The site on this bacterial TfoX N-terminal domain-containing protein posed a mixed chemical problem. Its largely helical surface set alanines, leucines and a tryptophan beside acidic side chains, so a binder had to cover nonpolar surface without stranding charges away from water. The binder was a nanobody. The structures and binding effects described here were all computed, and none was measured.

Target sequence: MGHQDFAAIVLDRLLPLGEVGARAMFGCRGLYCDGTFFGIVQGERLYLKTDPATRPAYERRGMGPFRPNARQTIASFYEVPADVLTRDDELLAWAHAAVAAQRRLKAAGHRRARQSRPGEVDAER

Starting nanobody: QVQLVESGGGLVQAEGSLRLSCLVSGDISDSYILGWYRQAPGKQREFVARILSSGSTKYADSVRGRFTISKDNSKKTLYLQMGSLQPEDTAVYYCRLVSFSTYWGQGTQVTVSS

Structure prediction before any mutation:
Amino acid sequence: MGHQDFAAIVLDRLLPLGEVGARAMFGCRGLYCDGTFFGIVQGERLYLKTDPATRPAYERRGMGPFRPNARQTIASFYEVPADVLTRDDELLAWAHAAVAAQRRLKAAGHRRARQSRPGEVDAER
Amino acid sequence: QVQLVESGGGLVQAEGSLRLSCLVSGDISDSYILGWYRQAPGKQREFVARILSSGSTKYADSVRGRFTISKDNSKKTLYLQMGSLQPEDTAVYYCRLVSFSTYWGQGTQVTVSS
């Protein structure tokens, strides 16, 4: 049992993105870049934030959304294909797009929250 | 659906300068990595420089201080300014874009004579 922490390995490869780190979540690790939540690690799988512009790339590879358990699906985070995980430049490009996607969604959510009152839930977090 | 077209190669004397251009066309995400690679006769293709869409750069040790990578978003063009050129810089130079897929240009020949 000398295996390294998978989240730490991923973050080391993503250092060119900016200030990256991980925070414990229920049953997984959340990945952050300069304060932007962009990824989730559970086991040895990586899931990255998607939006409508980026999600088709995951779907073309047969990837699906993050399911933390049998009853839940976190529909905006999609599994990264195994071949992408093996190539530093591809992983970096996919993660870069995830950070941008989350920033776009946060901007849209803030506009919606200011226009909509109570009952709004930030399910994308 | 993404195309990369290099230009600006040619013959130049040692200590000279060239600027390579790579015109990027097609639908690309707003998040990508653009880069230059080169391949000398009989050698494997090697990394030269890359720039993220955010502006962060990285250079191979053999070119740091002599080459500058940059981009002009309005012209959708990647540049490589090559200075203090030496015969060992002779190669075909390739433009590369990585997003959800990897794309390569056709290459442009740079020849540095003594």
């Amino acid at each position: 049992m000398g295996h390294q922490d998978f989240a730490a390995i991923v973050l080391d490869r993503l250092l060119p993105l900016g200030e990256v780190g991980a925070r414990a979540m229920f049953g997984c690790r959340g990945l952050y870049c300069d304060g932007t939540f962009f990824g989730i690690v559970q086991g040895e799988r990586l899931y990255l934030k998607t939006d409508p512009a980026t999600r088709p790339a995951y779907e073309r590879r047969g990837m699906g959304p993050f399911r933390p358990n049998a009853r839940q699906t976190i529909a905006s985070f999609y599994e990264v294909p195994a071949d992408v995980l093996t190539r530093d430049d591809e992983l970096l490009a996919w993660a870069h797009a995830a950070v941008a996607a989350q920033r776009r969604l946060k901007a849209a959510g803030h506009r919606r929250a200011r226009q909509s009152r109570p009952g709004e839930v930030d399910a994308e977090r | 659906q993404v195309q990369l077209v290099e230009s600006g190669g040619g013959l130049v004397q040692a200590e000279g300068s060239l600027r390579l251009s790579c015109l990027v066309s097609g639908d690309i995400s707003d998040s990508y990595i653009l880069g230059w690679y080169r391949q000398a006769p009989g050698k494997q293709r090697e990394f030269v420089a890359r720039i993220l869409s955010s502006g962060s750069t990285k250079y191979a040790d053999s070119v740091r201080g002599r080459f500058t990578i940059s981009k002009d978003n309005s012209k959708k063009t990647l540049y490589l300014q090559m200075g203090s050129l030496q015969p060992e810089d002779t190669a075909v130079y390739y433009c590369r874009l990585v997003s959800f897929s990897t794309y390569w240009g056709q290459g442009t020949q740079v020849t540095v004579s003594s």

Residues are numbered sequentially along each chain, not by an antibody scheme. Every replacement was made in the nanobody, on the best design so far, called the parent.

## Variant 1

F100P replaced a CDR3 phenylalanine that lay against target Thr54, Ala57, Tyr58, Trp94 and Ala97. Predicted binding after this replacement was far weaker. No reliable binding geometry emerged, suggesting that the starting sequence depended on the ring's broad contact.

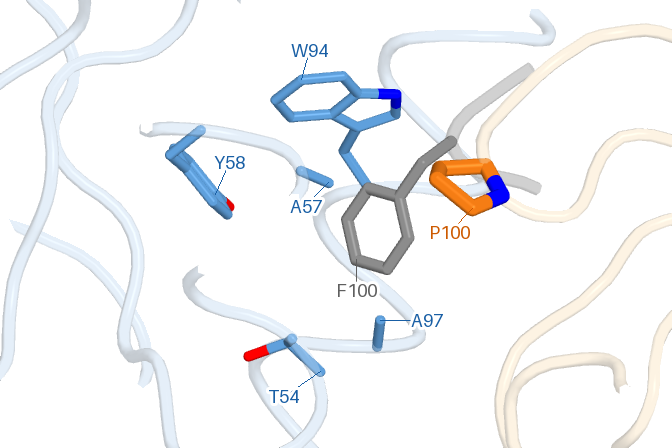
F100P overlaid on the parent's pose near target Thr54, Tyr58 and Trp94, with the old side chain gray, the new one orange and target residues blue. Each close-up shows one of several predicted models, with close polar atoms joined by dashes; the text follows the consensus of the predictions, so the two can differ.

## Variant 2

L52I+S99I changed Leu52, which grazed target Pro16 and Leu92, and Ser99, whose backbone hydrogen-bonded to target Trp94. Basically, the pair pushed predicted binding sharply downward. The nanobody's placement became uncertain. A branched residue at 99 may have distorted CDR3, although that replacement was not isolated.

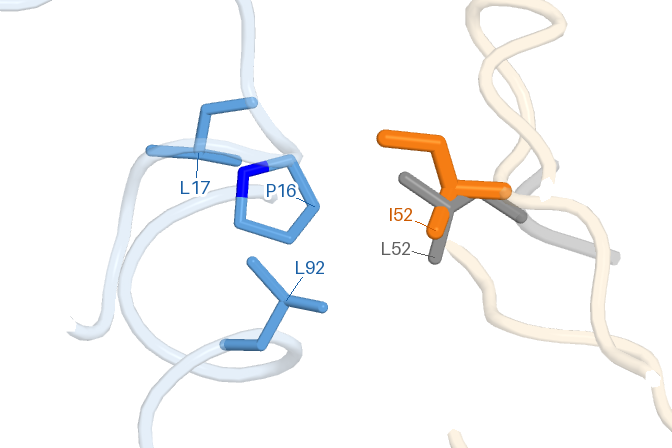
L52I beside target Pro16, Leu17 and Leu92.

## Variant 3

D30N+S53D+S99T+F100Y altered Asp30, salt-bridged to target Arg104, and Ser53, hydrogen-bonded to target His96, along with both CDR3 residues meeting target Trp94. Relative to the parent, the set was predicted to be highly detrimental. No dependable complex formed. Losing the charge pair or crowding the tryptophan could each have contributed.

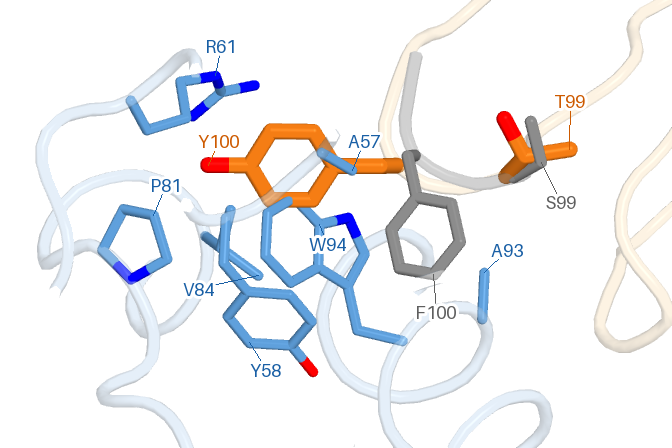
F100Y and S99T overlaid on the parent's pose near target Ala57, Tyr58 and Trp94.

## Variant 4

D30Y+I33L+S53D+S99V changed the polar partners of target Arg104, His96 and Trp94, plus Ile33, which rested on target Leu92 and Ala93. Computed binding afterward was much weaker. Without a trustworthy pose, the cause remained open, though tyrosine could not have kept the salt bridge.

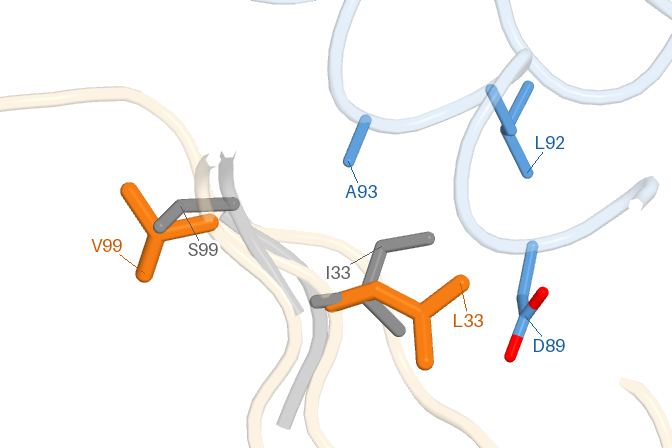
I33L and S99V with target Asp89, Leu92 and Ala93.

## Variant 5

Y32G+R96Y+F100M+T102I replaced the Phe100 ring and Arg96, a salt-bridge partner of target Asp89. Binder Tyr32 and Thr102 had only brushed target His96 and Glu90, respectively. Together, the replacements pushed modelled binding downward. New contacts could not be assigned, but glycine may have loosened CDR1 while methionine offered less flat surface.

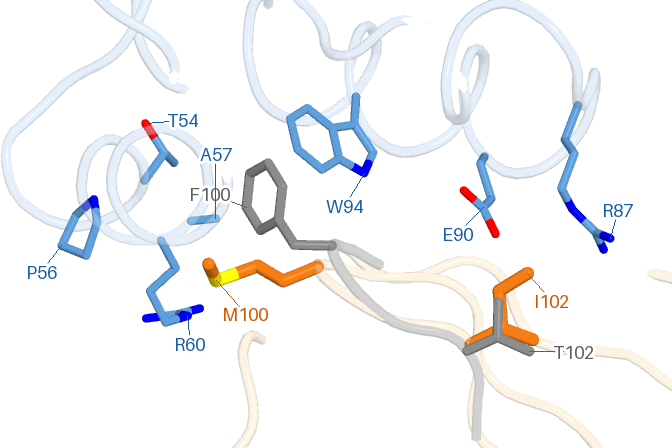
F100M and T102I overlaid on the parent's pose near target Ala57, Glu90 and Trp94.

## Variant 6

L52I+S54D+V98I+S99D changed two CDR2 residues at the fringe of target Pro16, Leu92 and His96. It also replaced Val98, which contacted target Glu90 and Ala93, and Ser99 beside target Trp94. The combination was expected to harm binding severely, and the starting design remained the parent. No pose was convincing. Added carboxylates may have been unwelcome near an already acidic patch.

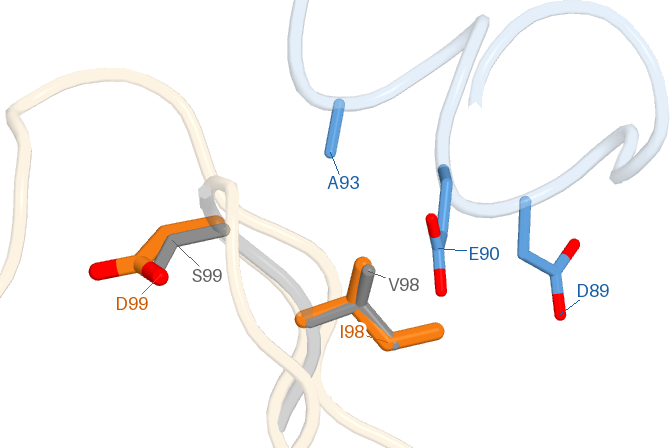
V98I and S99D overlaid on the parent's pose near target Asp89, Glu90 and Ala93.

## Variant 7

S29L+V98I enlarged Ser29, which had no consistent target contact, and Val98, which sat against target Glu90 and Ala93. Predicted binding after these replacements was stronger, and this variant became the parent.

Binder Ile98 contacted target Asp89 and Ala93, Leu29 skimmed target Thr54, and the unchanged Leu52 settled against target Pro16 and Leu92. Extra aliphatic bulk probably improved the fit, though neither replacement could be credited alone.

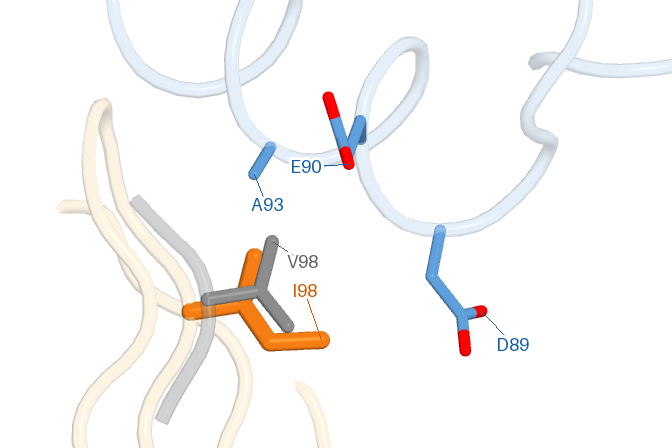
V98I beside target Asp89, Glu90 and Ala93.

## Variant 8

Y32Q+L52I+S53N+R96Y changed Tyr32 and Ser53 near target His96, Leu52 on target Pro16 and Leu92, and the arginine paired with target Asp89. Basically, predicted binding went nowhere, and the parent was kept.

Binder Asn53 retained the hydrogen bond to target His96, but contacts thinned at binder positions 32, 52, 96 and 98. Gains elsewhere may have compensated: Arg50 paired with target Asp89, Ser54 hydrogen-bonded to the target Pro16 backbone, and Asp30 met target Ala100.

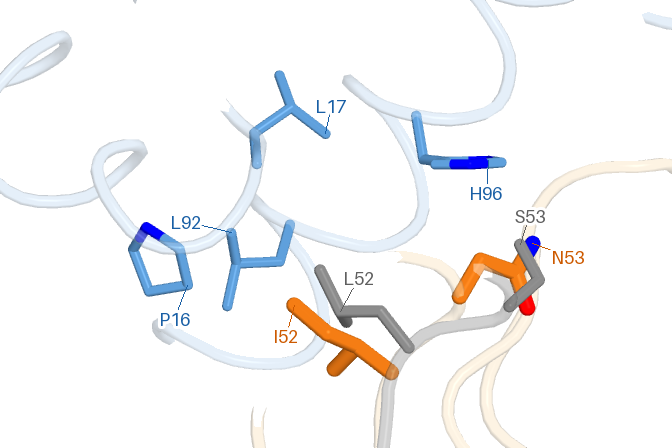
L52I and S53N with target Pro16, Leu92 and His96.

## Variant 9

L34M+L52I+S56T+S101T changed Leu52, on target Pro16 and Leu92, and Ser56, just within reach of that proline. Binder Leu34 and Ser101 lacked persistent target contacts. The set was predicted to benefit binding and was carried forward.

Binder Ile52 kept both partners, Thr56 pressed against target Pro16, and Ile98 added target Glu90. Threonine's extra methyl plausibly suited the nonpolar proline ring, but its contribution was not separated from the rest.

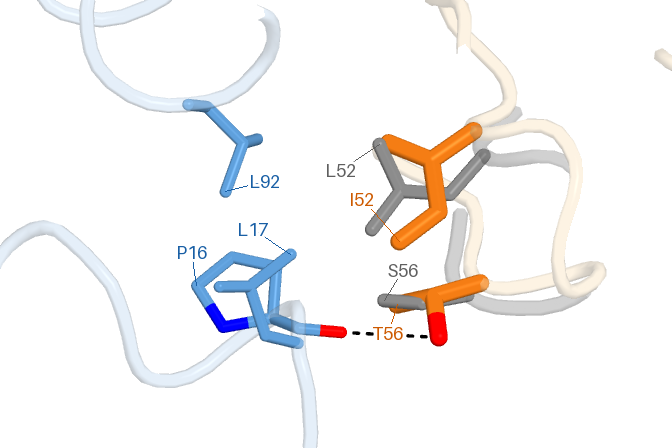
L52I and S56T with target Pro16, Leu17 and Leu92.

## Variant 10

I52T+I98T replaced the isoleucine on target Pro16 and Leu92 and the one on target Asp89, Glu90 and Ala93. Modelled binding afterward was far weaker. The nanobody found no well-defined position, perhaps because the threonines buried less carbon and brought hydroxyls that were costly to remove from water.

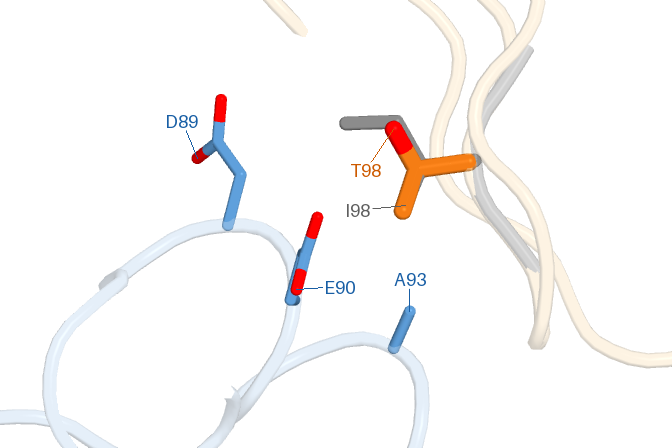
I98T beside target Asp89, Glu90 and Ala93.

## Variant 11

S31G+Y32S+I52Y+F100K altered Ser31, against target His96 and Ala97, its lightly engaged neighbor Tyr32, and the nonpolar contacts of Ile52 and Phe100. These changes drove computed binding steeply downward. The pose was unresolved. A lysine charge facing target Trp94 and a more flexible CDR1 were both possible causes.

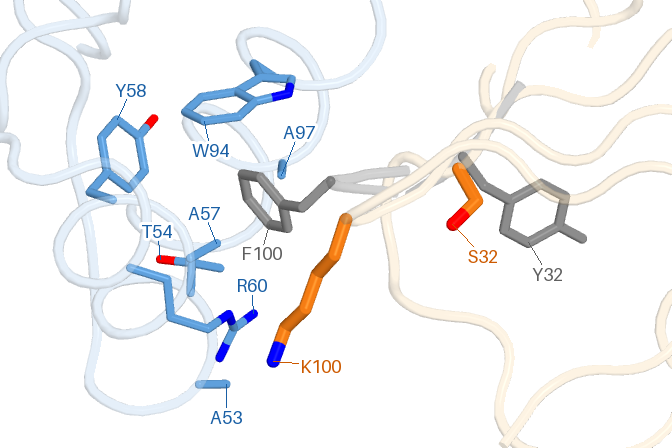
F100K and Y32S overlaid on the parent's pose near target Tyr58, Arg60 and Trp94.

## Variant 12

S31Y alone enlarged the CDR1 serine lying against target His96 and Ala97. Relative to the parent, it was predicted to be detrimental. The tyrosine kept both contacts and added target Thr54, so the contacts did not explain the loss.

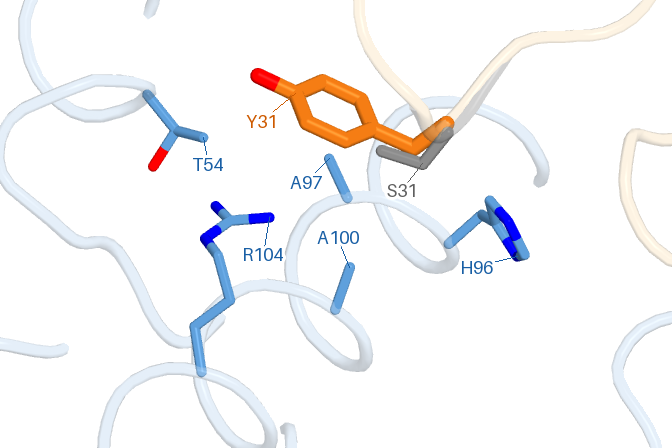
S31Y among target Thr54, His96 and Ala97.

## Variant 13

I52L+I98T again changed Ile52, on target Pro16 and Leu92, and Ile98, on target Asp89, Glu90 and Ala93. Predicted binding after the pair was weaker.

Binder Leu52 met target Leu17 and His96 instead, Thr98 kept only target Glu90, and Ile33 lost a contact with target Asp89. Since leucine at 52 had served in earlier parents, the smaller, more polar residue at 98 seemed the likelier cause.

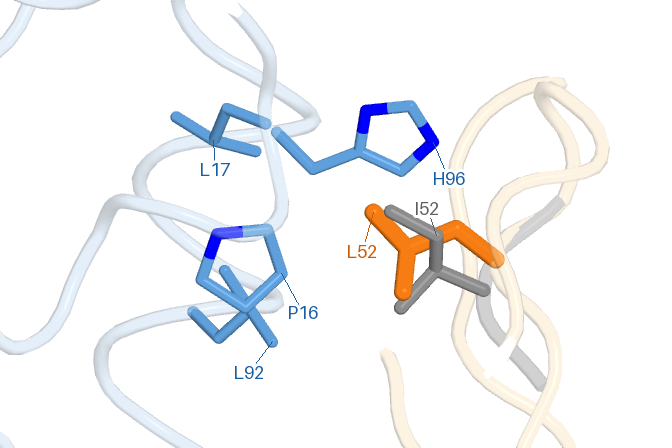
I52L among target Pro16, Leu17, Leu92 and His96.

## Variant 14

L29V+F100G shortened Leu29, in marginal contact with target Ala53 and Thr54, and removed the ring lying against target Tyr58, Trp94 and their neighbors. Basically, this pushed expected binding far downward. No credible arrangement was found. Glycine presumably supplied neither contact surface nor restraint to CDR3.

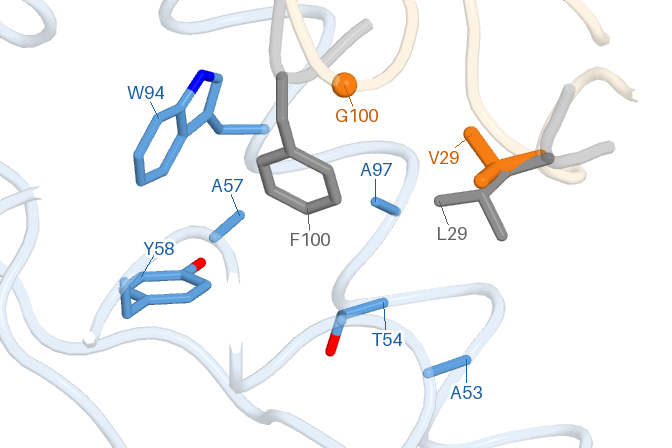
F100G and L29V overlaid on the parent's pose near target Ala53, Thr54 and Trp94.

## Variant 15

F100P replaced the phenylalanine that still touched target Thr54, Ala57, Tyr58, Trp94 and Ala97. Relative to this parent, it was predicted to be beneficial, and the variant became the new parent.

Binder Pro100 kept only target Trp94 and Ala97, and the nanobody shifted. Its Tyr32 now hydrogen-bonded to the target Pro16 backbone and lay against target Leu17 and Leu92. Meanwhile, binder Ser31 left target His96 and Ala97, and binder Ile52 left target Pro16.

The compact, rigid proline apparently permitted a pose that engaged the tyrosine. The same replacement had fared very poorly in variant 1, so its benefit evidently depended on one or more of those adopted since.

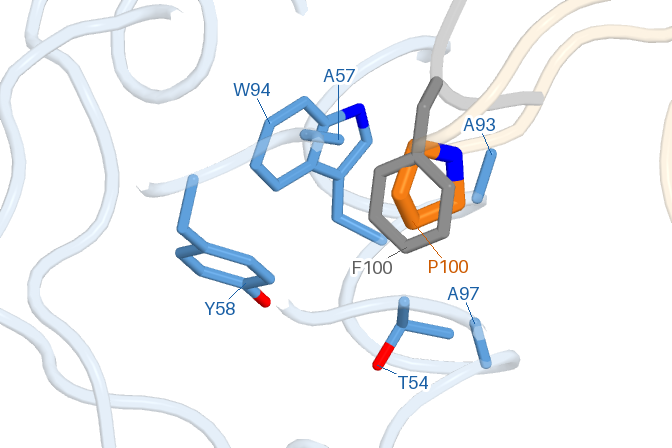
F100P with target Thr54, Tyr58, Trp94 and Ala97.

## Variant 16

L29P+I33V+P100F+T101S changed Ile33, on target Leu92 and Ala93, and Pro100, on target Trp94 and Ala97. Binder Leu29 and Thr101 had made only glancing contacts around target Ala53. Computed binding afterward was much weaker.

Binder Phe100 recovered its old partners, Val33 added target Asp89, and Ser31 returned to target His96 and Ala97. However, the shift pulled binder Tyr32 off target Pro16, Leu17 and Leu92, which probably outweighed the gains.

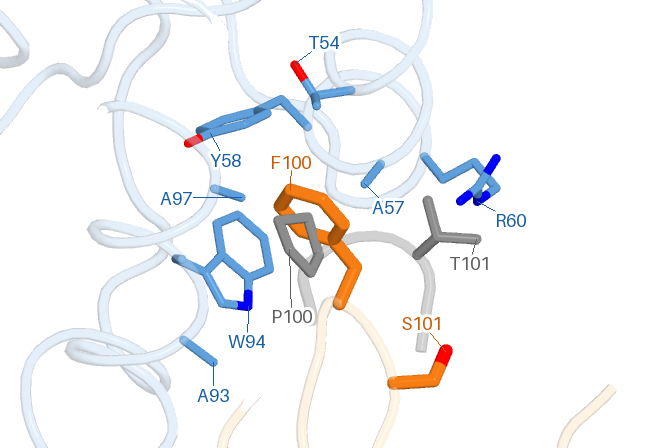
P100F and T101S with target Ala57, Tyr58, Arg60 and Trp94.

## Variant 17

I33L+P100L put leucines in place of Ile33, against target Leu92 and Ala93, and Pro100, against target Trp94 and Ala97. The pair moved predicted binding downward. Binder Leu33 added target Asp89, and Leu100 reached target Thr54, Ala57 and Trp94. The pose shifted and binder Tyr32 lost the same partners, suggesting that aliphatic bulk at 100 could also disfavor its placement.

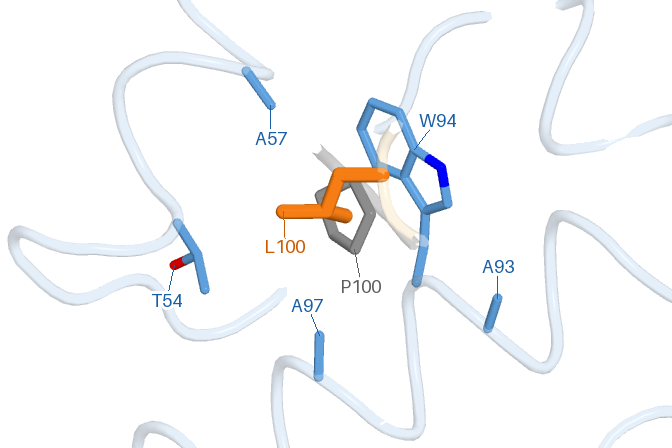
P100L with target Thr54, Ala57 and Trp94.

## Variant 18

T56S+P100Y changed Thr56, now without a lasting target contact, and the proline on target Trp94 and Ala97. It was expected to be strongly detrimental relative to the parent. Binder Tyr100 took up phenylalanine's former contacts and Ser56 grazed target Pro16, while Tyr32 again lost its hydrogen bond and leucine contacts. That recurring shift pointed to the loss of proline as the common cause.

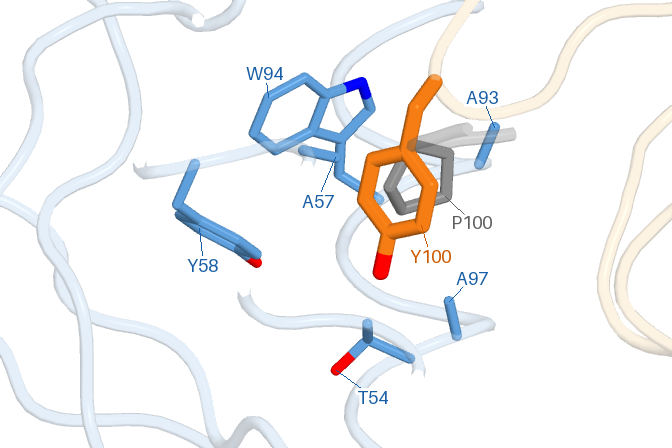
P100Y with target Thr54, Tyr58, Trp94 and Ala97.

## Variant 19

Y32K+I33Y replaced Tyr32, which hydrogen-bonded to target Pro16 and contacted target Leu17, Leu92 and His96, and Ile33, on target Leu92 and Ala93. Predicted binding afterward was far weaker, and the parent stood. No reliable pose remained. Lysine probably could not reproduce the ring's fit, and tyrosine at 33 may have crowded the helix.

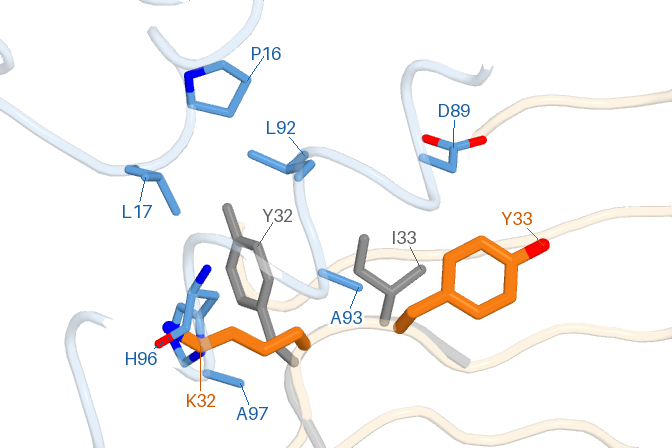
Y32K and I33Y overlaid on the parent's pose near target Pro16, Leu17, Leu92 and Ala93.

## What the predictions favored

The best design was variant 15, which carried S29L+L34M+L52I+S56T+V98I+F100P+S101T. Its interface was modelled with confidence, and its predicted binding far exceeded that of the start.

Final sequence: QVQLVESGGGLVQAEGSLRLSCLVSGDILDSYIMGWYRQAPGKQREFVARIISSGTTKYADSVRGRFTISKDNSKKTLYLQMGSLQPEDTAVYYCRLISPTTYWGQGTQVTVSS

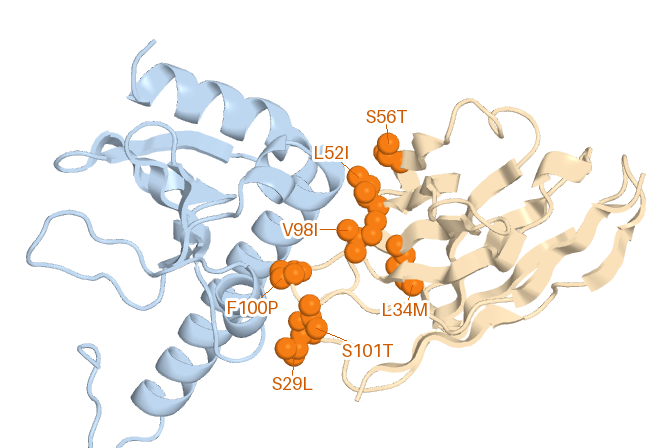
The whole final complex, with the target pale blue, the binder pale orange and side chains differing from the start as orange spheres.

The predictions favored a compact nonpolar center with polar partners around it. Binder Tyr32 offered a ring to target Leu17, Leu92 and His96 and a hydrogen bond to the target Pro16 backbone. Branched aliphatic residues at 33 and 98 covered target Ala93, and a small, rigid proline at 100 met target Trp94 and Ala97. Positive side chains answered the acidic patch, with binder Arg50 and Lys58 paired to target Asp89 and binder Arg96 to target Glu90. Binder Asp30 hydrogen-bonded to target His96.

The predictions disfavored tyrosine at 31 and, with less certainty because other replacements came along, threonine at 98, glycine or lysine at 100, and departures from Ile33 or Ser99. Proline at 100 helped only after the earlier replacements were in place. From then on, variants with larger residues there touched more of the target at that position but lost the Tyr32 arrangement, so the fit of the whole interface appeared to matter more than the reach of one side chain.